Designing a minibinder against a putative arachnid tangerin

The site on this putative tangerin from Arachnida posed a problem of mixed chemistry: its helices displayed leucines and valines among many charged side chains, mostly acidic. A binder had to cover nonpolar surface while accommodating the charges around it.

Target sequence: MCRALRAHAGNQAEEDRCMQRWFALVNEKNALIRRQMQLNLLEKEQDLERRCEMLNRELRDALQLQDWQKTDAQRDREALLLDELVALVDKRDELVQHLDSQEKAIEEDEMMALATRRQRLQPAQERPNCRLQ

Starting binder, a 63-residue minibinder: NLERQLASLARVIDDFNYYEATHKEKKPAGSDPDVVARLKKLVNALKKFIKRLTRYIEELEAR

Backbone model:
């Protein structure tokens, strides 16, 4: 009786099911981690956007002054605002590059999972060995 | 939201290009070359970011 129950377990089929379930859990965990990172990057991007909008307004106000109205301190502030804006725009560019890389990594993981299944079913195909040229 | 950002950035570029053109024409003596050069650097950074953001939005919409 106990022997028949163990033979009924079908060790191969059960191991395959456990492996597939484990791969699915790992993939789901990785997807959740990437989604958390995307949300953090999006939140940081919104913060940088607000900072850029504030600096853009200050820069516009500073640039509306005529040259004779500007002190040396106001000219120094204009230079600082411009340098800060360039730095913030470069940071926003890096964040979007990060978001894009995250999306592509997710797509590559999904394509690799599909290719792994397809490779199990594909017979090996040989290239024709015509005379090498 | 990202498309609203693109429209806002395009307006910023247009405004700074207009300022650069008018300021270059009425160039006072003094530190104008530094401001104009920094404005060009900012416009170039904005153009680079707008291109990347546009491509990113297009890829999201294609999903």

All structures and binding effects described here came from computation, not experiment. Every substitution was made in the binder, and each mutant was built from and compared with the running best, initially the starting design.

Mutant 1. A45M and R63W replaced Ala45, which rested on target Val89 from the binder's second helix, and terminal Arg63, which grazed target Glu103. The model expected binding to fall. Met45 reached target Val86, Val89 and Asp90, and Trp63 lay against target Glu107. Despite the added contact, nonpolar groups may have been poor partners for these carboxylates.

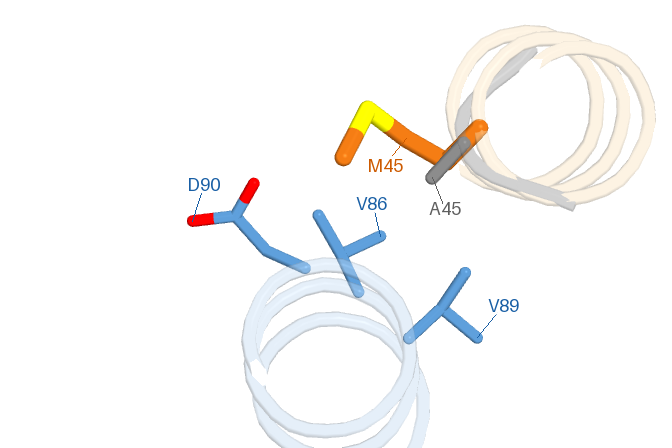
A45M beside target Val86, Val89 and Asp90, with the old side chain gray, the new one orange and target residues blue. Here and below, any dashes link polar atoms that lie close in one sampled model; the text follows the consensus of the predictions, so the two can differ.

Mutant 2. F16M and L46P altered Phe16, on the first helix against target Leu59, and Leu46, on the second against target Val89. The mutant lost heavily to the running best on predicted affinity. No reliable complex emerged. Proline lacks a backbone amide hydrogen and may have disrupted the helix, although losing the aromatic ring could also have mattered.

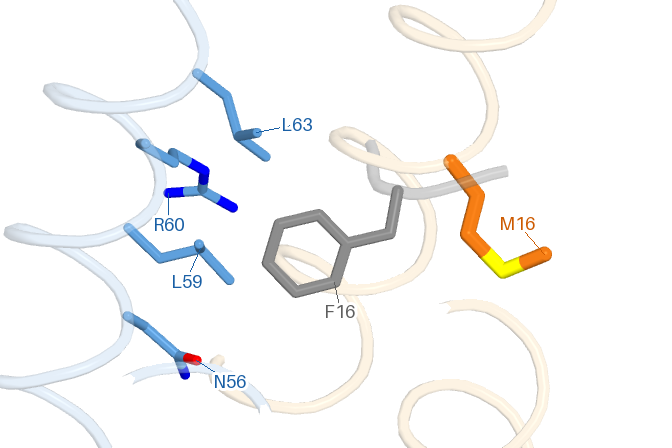
F16M, overlaid on the earlier pose, with target Asn56, Leu59, Arg60 and Leu63.

Mutant 3. R38Q and R52I removed arginines from the second helix. Arg38 had touched target Ala79 and Leu82 and paired with Asp83; Arg52 had lain along target Asp93, Val96 and Gln97, pairing with Asp93. This was predicted to be a far poorer binder. Its placement was uncertain, plausibly because neither replacement could form a salt bridge.

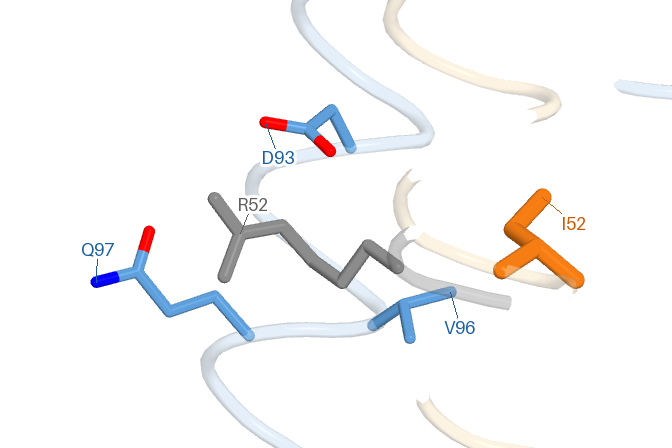
R52I, overlaid on the earlier pose, with target Asp93, Val96 and Gln97.

Mutant 4. Y19H and R55S changed Tyr19, which covered target Leu63, and Arg55, which paired with target Asp100 but sat near Lys104. The mutant was expected to associate less readily. Neither new residue held a steady contact, and binder Gln5 lost its hydrogen bond to target Glu49. The shorter side chains apparently fell short of their partners.

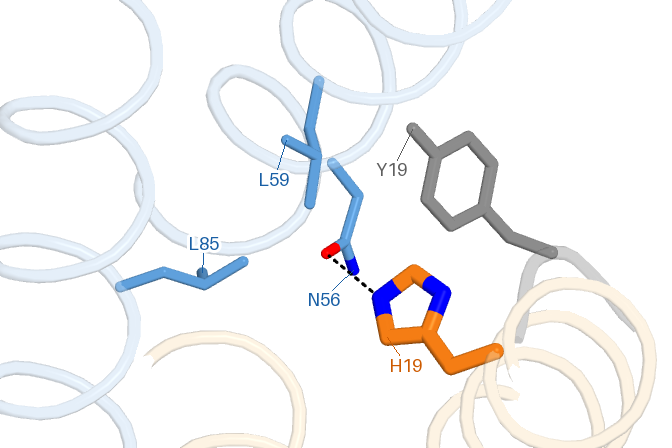
Y19H, with the old binder overlaid on the new pose, and target Asn56, Leu59 and Leu85.

Mutant 5. R4P and K41Y replaced Arg4, salt-bridged to target Glu49, and Lys41, which leaned on target Val86. The computed change in binding was a large decrease. The model could not place the binder convincingly. Proline may have disturbed the first helix, and both substitutions withdrew positive charge facing an acidic surface.

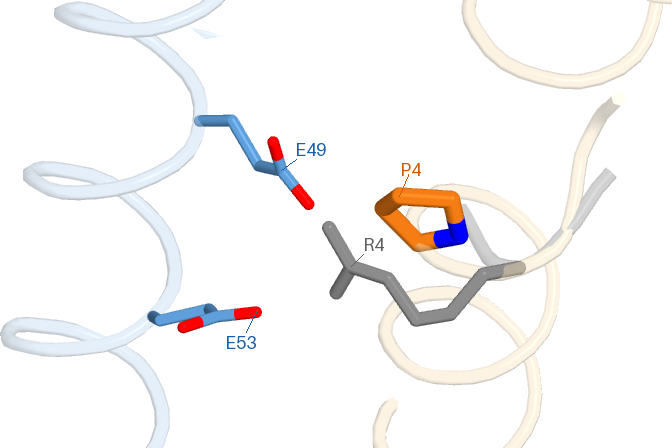
R4P, overlaid on the earlier pose, with target Glu49 and Glu53.

Mutant 6. R38M and K41F put hydrophobic groups in place of Arg38, the partner of target Asp83, and Lys41, the neighbor of target Val86. Together they sharply worsened predicted binding. No dependable binding geometry resulted, suggesting that nonpolar bulk could not replace charged tips here.

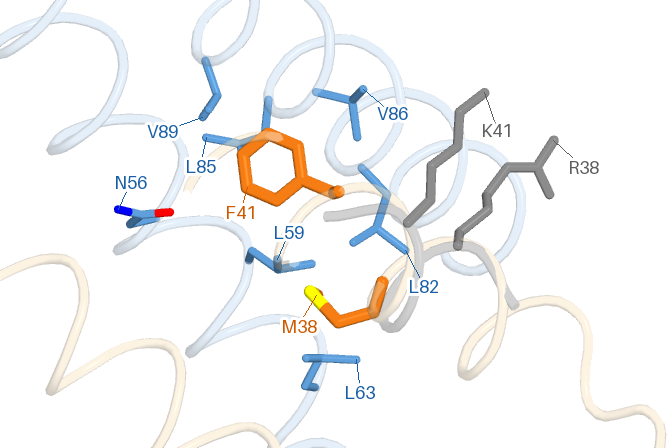
R38M and K41F, overlaid on the earlier pose, with target residues including Leu82, Leu85 and Val86.

Mutant 7. Q5E and R52K changed Gln5, hydrogen-bonded to target Glu49 and Arg92, and Arg52, paired with target Asp93. The model expected binding to fall steeply. The arrangement of the complex was unresolved. Glu5 would have brought a negative charge up to target Glu49, while lysine kept arginine's charge without its broad hydrogen-bonding group.

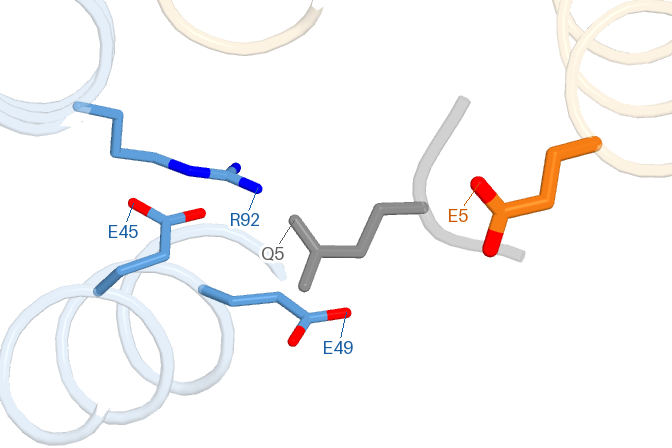
Q5E, overlaid on the earlier pose, with target Glu45, Glu49 and Arg92.

Mutant 8. Q5E and K41R again changed Gln5 beside target Glu49, now together with Lys41 beside target Val86. Predicted affinity was far below that of the running best. Again no credible complex formed. Because both Q5E mutants had otherwise conservative partners, repulsion from Glu5 became the likely cause, though it was never tested alone.

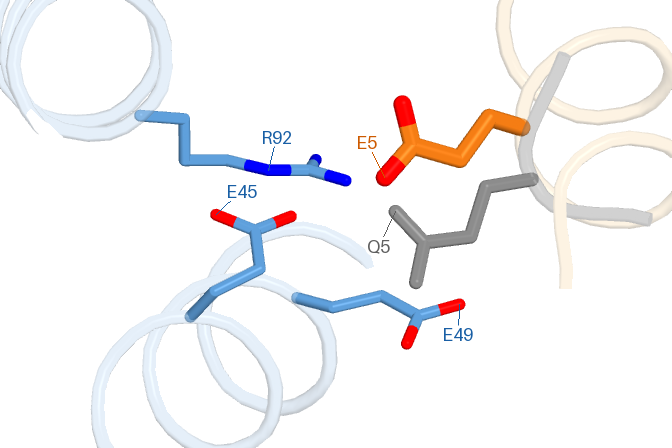
Q5E, overlaid on the earlier pose, near target Glu45, Glu49 and Arg92.

Mutant 9. R11H and R55K replaced Arg11, which had no stable target contact, and Arg55, which lay between target Asp100 and Lys104. The mutant was predicted to be on par with the running best, which was retained. Neither new residue engaged the target steadily, and binder Leu39 left target Leu82. The Arg55 salt bridge seemed dispensable, perhaps offset by repulsion from target Lys104, making Y19H the stronger suspect in mutant 4.

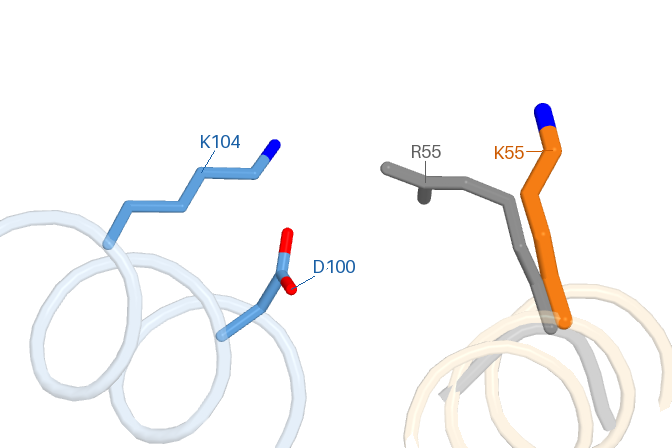
R55K with target Asp100 and Lys104.

Mutant 10. R38E and K41R reversed the charge facing target Asp83 and enlarged the residue touching target Val86. The modelled binder associated less readily. Glu38 still touched target Leu82 but sat close to the like-charged Asp83, which now paired with Arg41. That replacement bridge may have partly compensated, since this complex remained defined, unlike those of the other position 38 mutants.

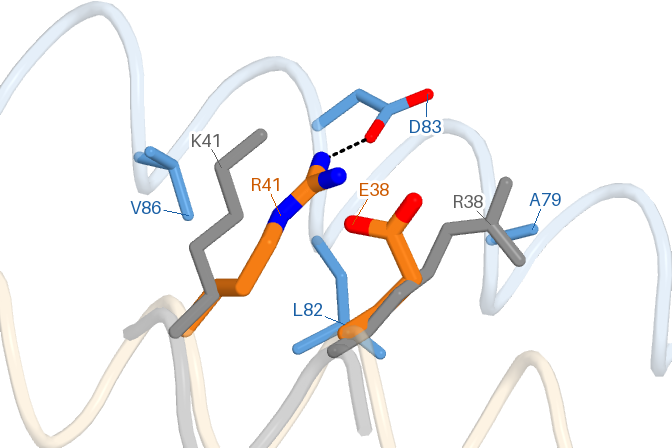
R38E and K41R with target Ala79, Leu82, Asp83 and Val86.

Mutant 11. V12T and L42R altered Val12, against target Asn56, and Leu42, nestled on target Leu85 and Val86. The predicted change was a large decrease in binding. No trustworthy placement was found. Burying arginine's charge among nonpolar side chains was a likelier cause than exchanging valine for similarly sized threonine.

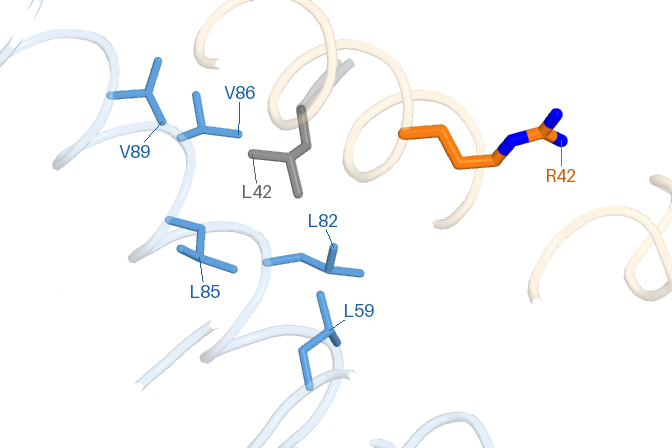
L42R, overlaid on the earlier pose, with target Leu59, Leu82, Leu85, Val86 and Val89.

Mutant 12. D15F and E59R replaced Asp15, salt-bridged to target Arg60, and Glu59, which sat near the like-charged target Asp100. The pair improved predicted binding, and both were carried into a new running best. Phe15 lay against target Arg60, while Arg59 paired with target Asp100 and touched Lys104. Binder Phe16 also reached target Leu63. Turning repulsion into attraction probably helped, as might the aromatic contact, but the contributions were not separated.

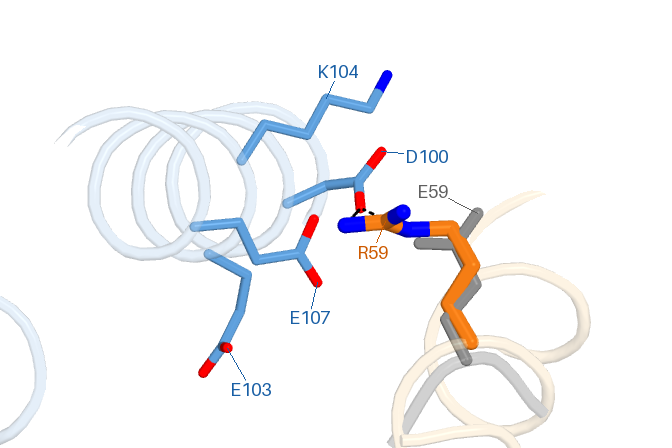
E59R with target Asp100, Glu103, Lys104 and Glu107.

Mutant 13. V12T and A45R revisited Val12, against target Asn56, and Ala45, against target Val89. The model expected binding to rise, and this mutant became the running best with both substitutions. Thr12 only brushed target Asn56, whereas Arg45 lay across target Val86 and formed a salt bridge with Asp90. Binder Gln5 switched its hydrogen bond from target Glu49 to Glu45, and binder Ser8 gained one to target Glu53. Arginine plausibly offered the reach of methionine plus the charge it had lacked, though neither was tested alone.

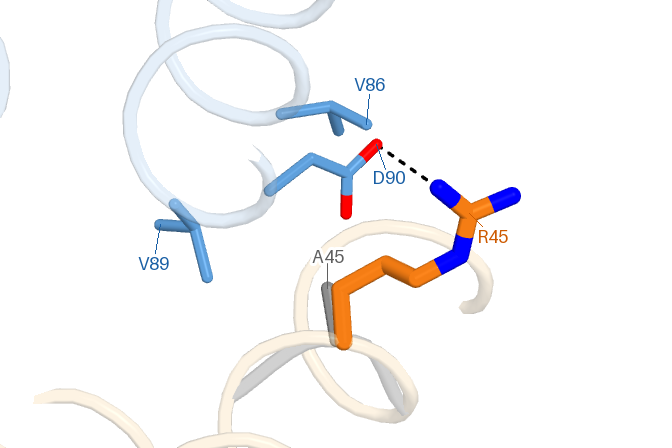
A45R with target Val86, Val89 and Asp90.

Mutant 14. L6K and D32N changed Leu6, which had no steady target contact, and loop residue Asp32, which skimmed target Arg75. The mutant lost to the running best on predicted affinity. Lys6 made no lasting contact and Asn32 stayed marginal, but binder Arg4 lost its bridge to target Glu49, and binder Gln5 its hydrogen bonds to target Glu45 and Arg92. Leu6 may have helped position the first helix.

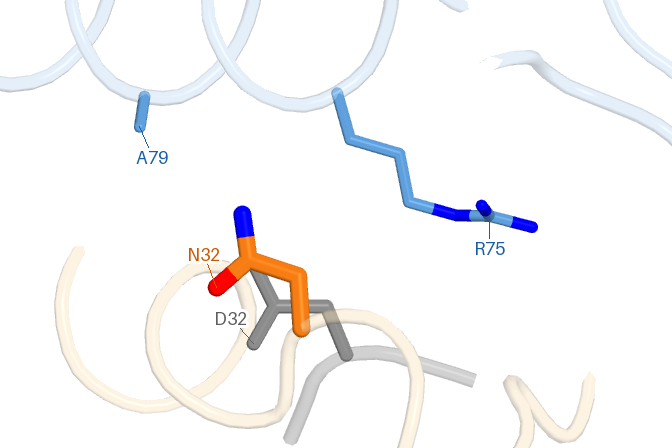
D32N with target Arg75 and Ala79.

Mutant 15. L2Q and R63K replaced Leu2, lightly touching target Glu45, and Arg63, by then salt-bridged to target Glu103 and Glu110. This was predicted to be a poorer binder. Gln2 lost contact, and Lys63 paired with target Glu107 instead. Binder Arg4, Gln5 and Leu53 also lost interactions with target Glu49, Glu45 and Val96, respectively. Both ends of the interface changed, so either substitution could have been responsible.

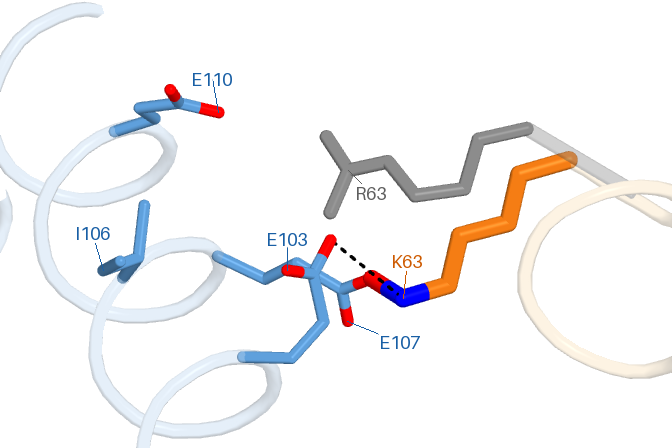
R63K with target Glu103, Ile106, Glu107 and Glu110.

Mutant 16. Y18F and D32N altered Tyr18, which did not steadily touch the target, and Asp32, at the fringe near target Arg75. The mutant was expected to associate about as readily as the running best, which stood. Phe18 stayed unengaged, and Asn32 merely grazed target Asp67 and Arg75. This apparent tolerance pointed toward L6K as the problem in mutant 14.

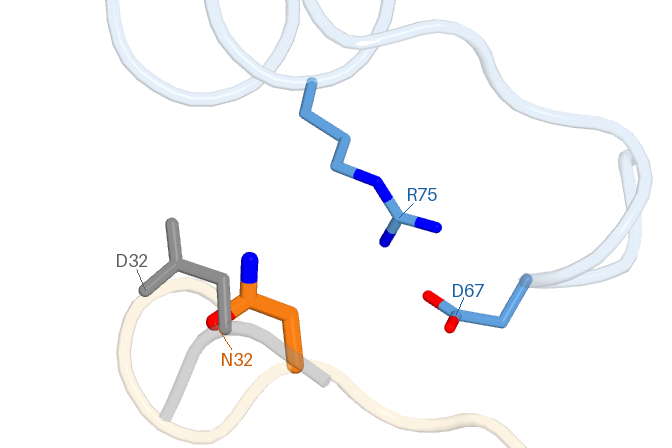
D32N with target Asp67 and Arg75.

The best design overall was mutant 13, carrying V12T, D15F, A45R and E59R. It was predicted to bind far better than the starting design, with a confidently modelled interface.

Final binder: NLERQLASLARTIDFFNYYEATHKEKKPAGSDPDVVARLKKLVNRLKKFIKRLTRYIERLEAR

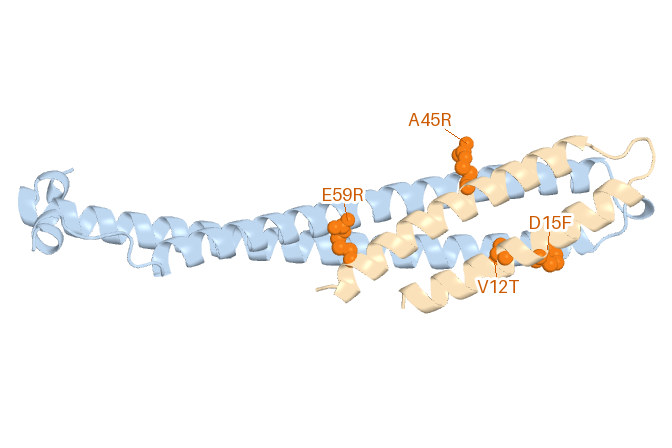
The whole final complex, with the target pale blue, the binder pale orange and side chains differing from the start as orange spheres.

The predictions favored a nonpolar center bordered by long, positive side chains. Binder Phe16 and Tyr19 covered the target's Leu59 and Leu63 patch, while binder Leu39, Leu42, Leu46, Phe49, Leu53 and Tyr56 followed the strip from target Leu82 to Leu99. Binder Phe15 supplied a ring against target Arg60.

Around that center, the favored design matched target acids with arginines at binder positions 4 (Glu49), 38 (Asp83), 45 (Asp90), 52 (Asp93), 59 (Asp100 and Glu107) and 63 (Glu103 and Glu110). Binder Lys48 also paired with target Asp93, and neutral Gln5 and Ser8 provided hydrogen bonds.

The predictions argued against acids at binder positions 5, 38 and 59, charge at 42, proline in the helices, and trading interfacial positive charges for hydrophobic bulk. They also suggested keeping binder Leu6. Because substitutions always came in pairs, each single-position preference remained an inference.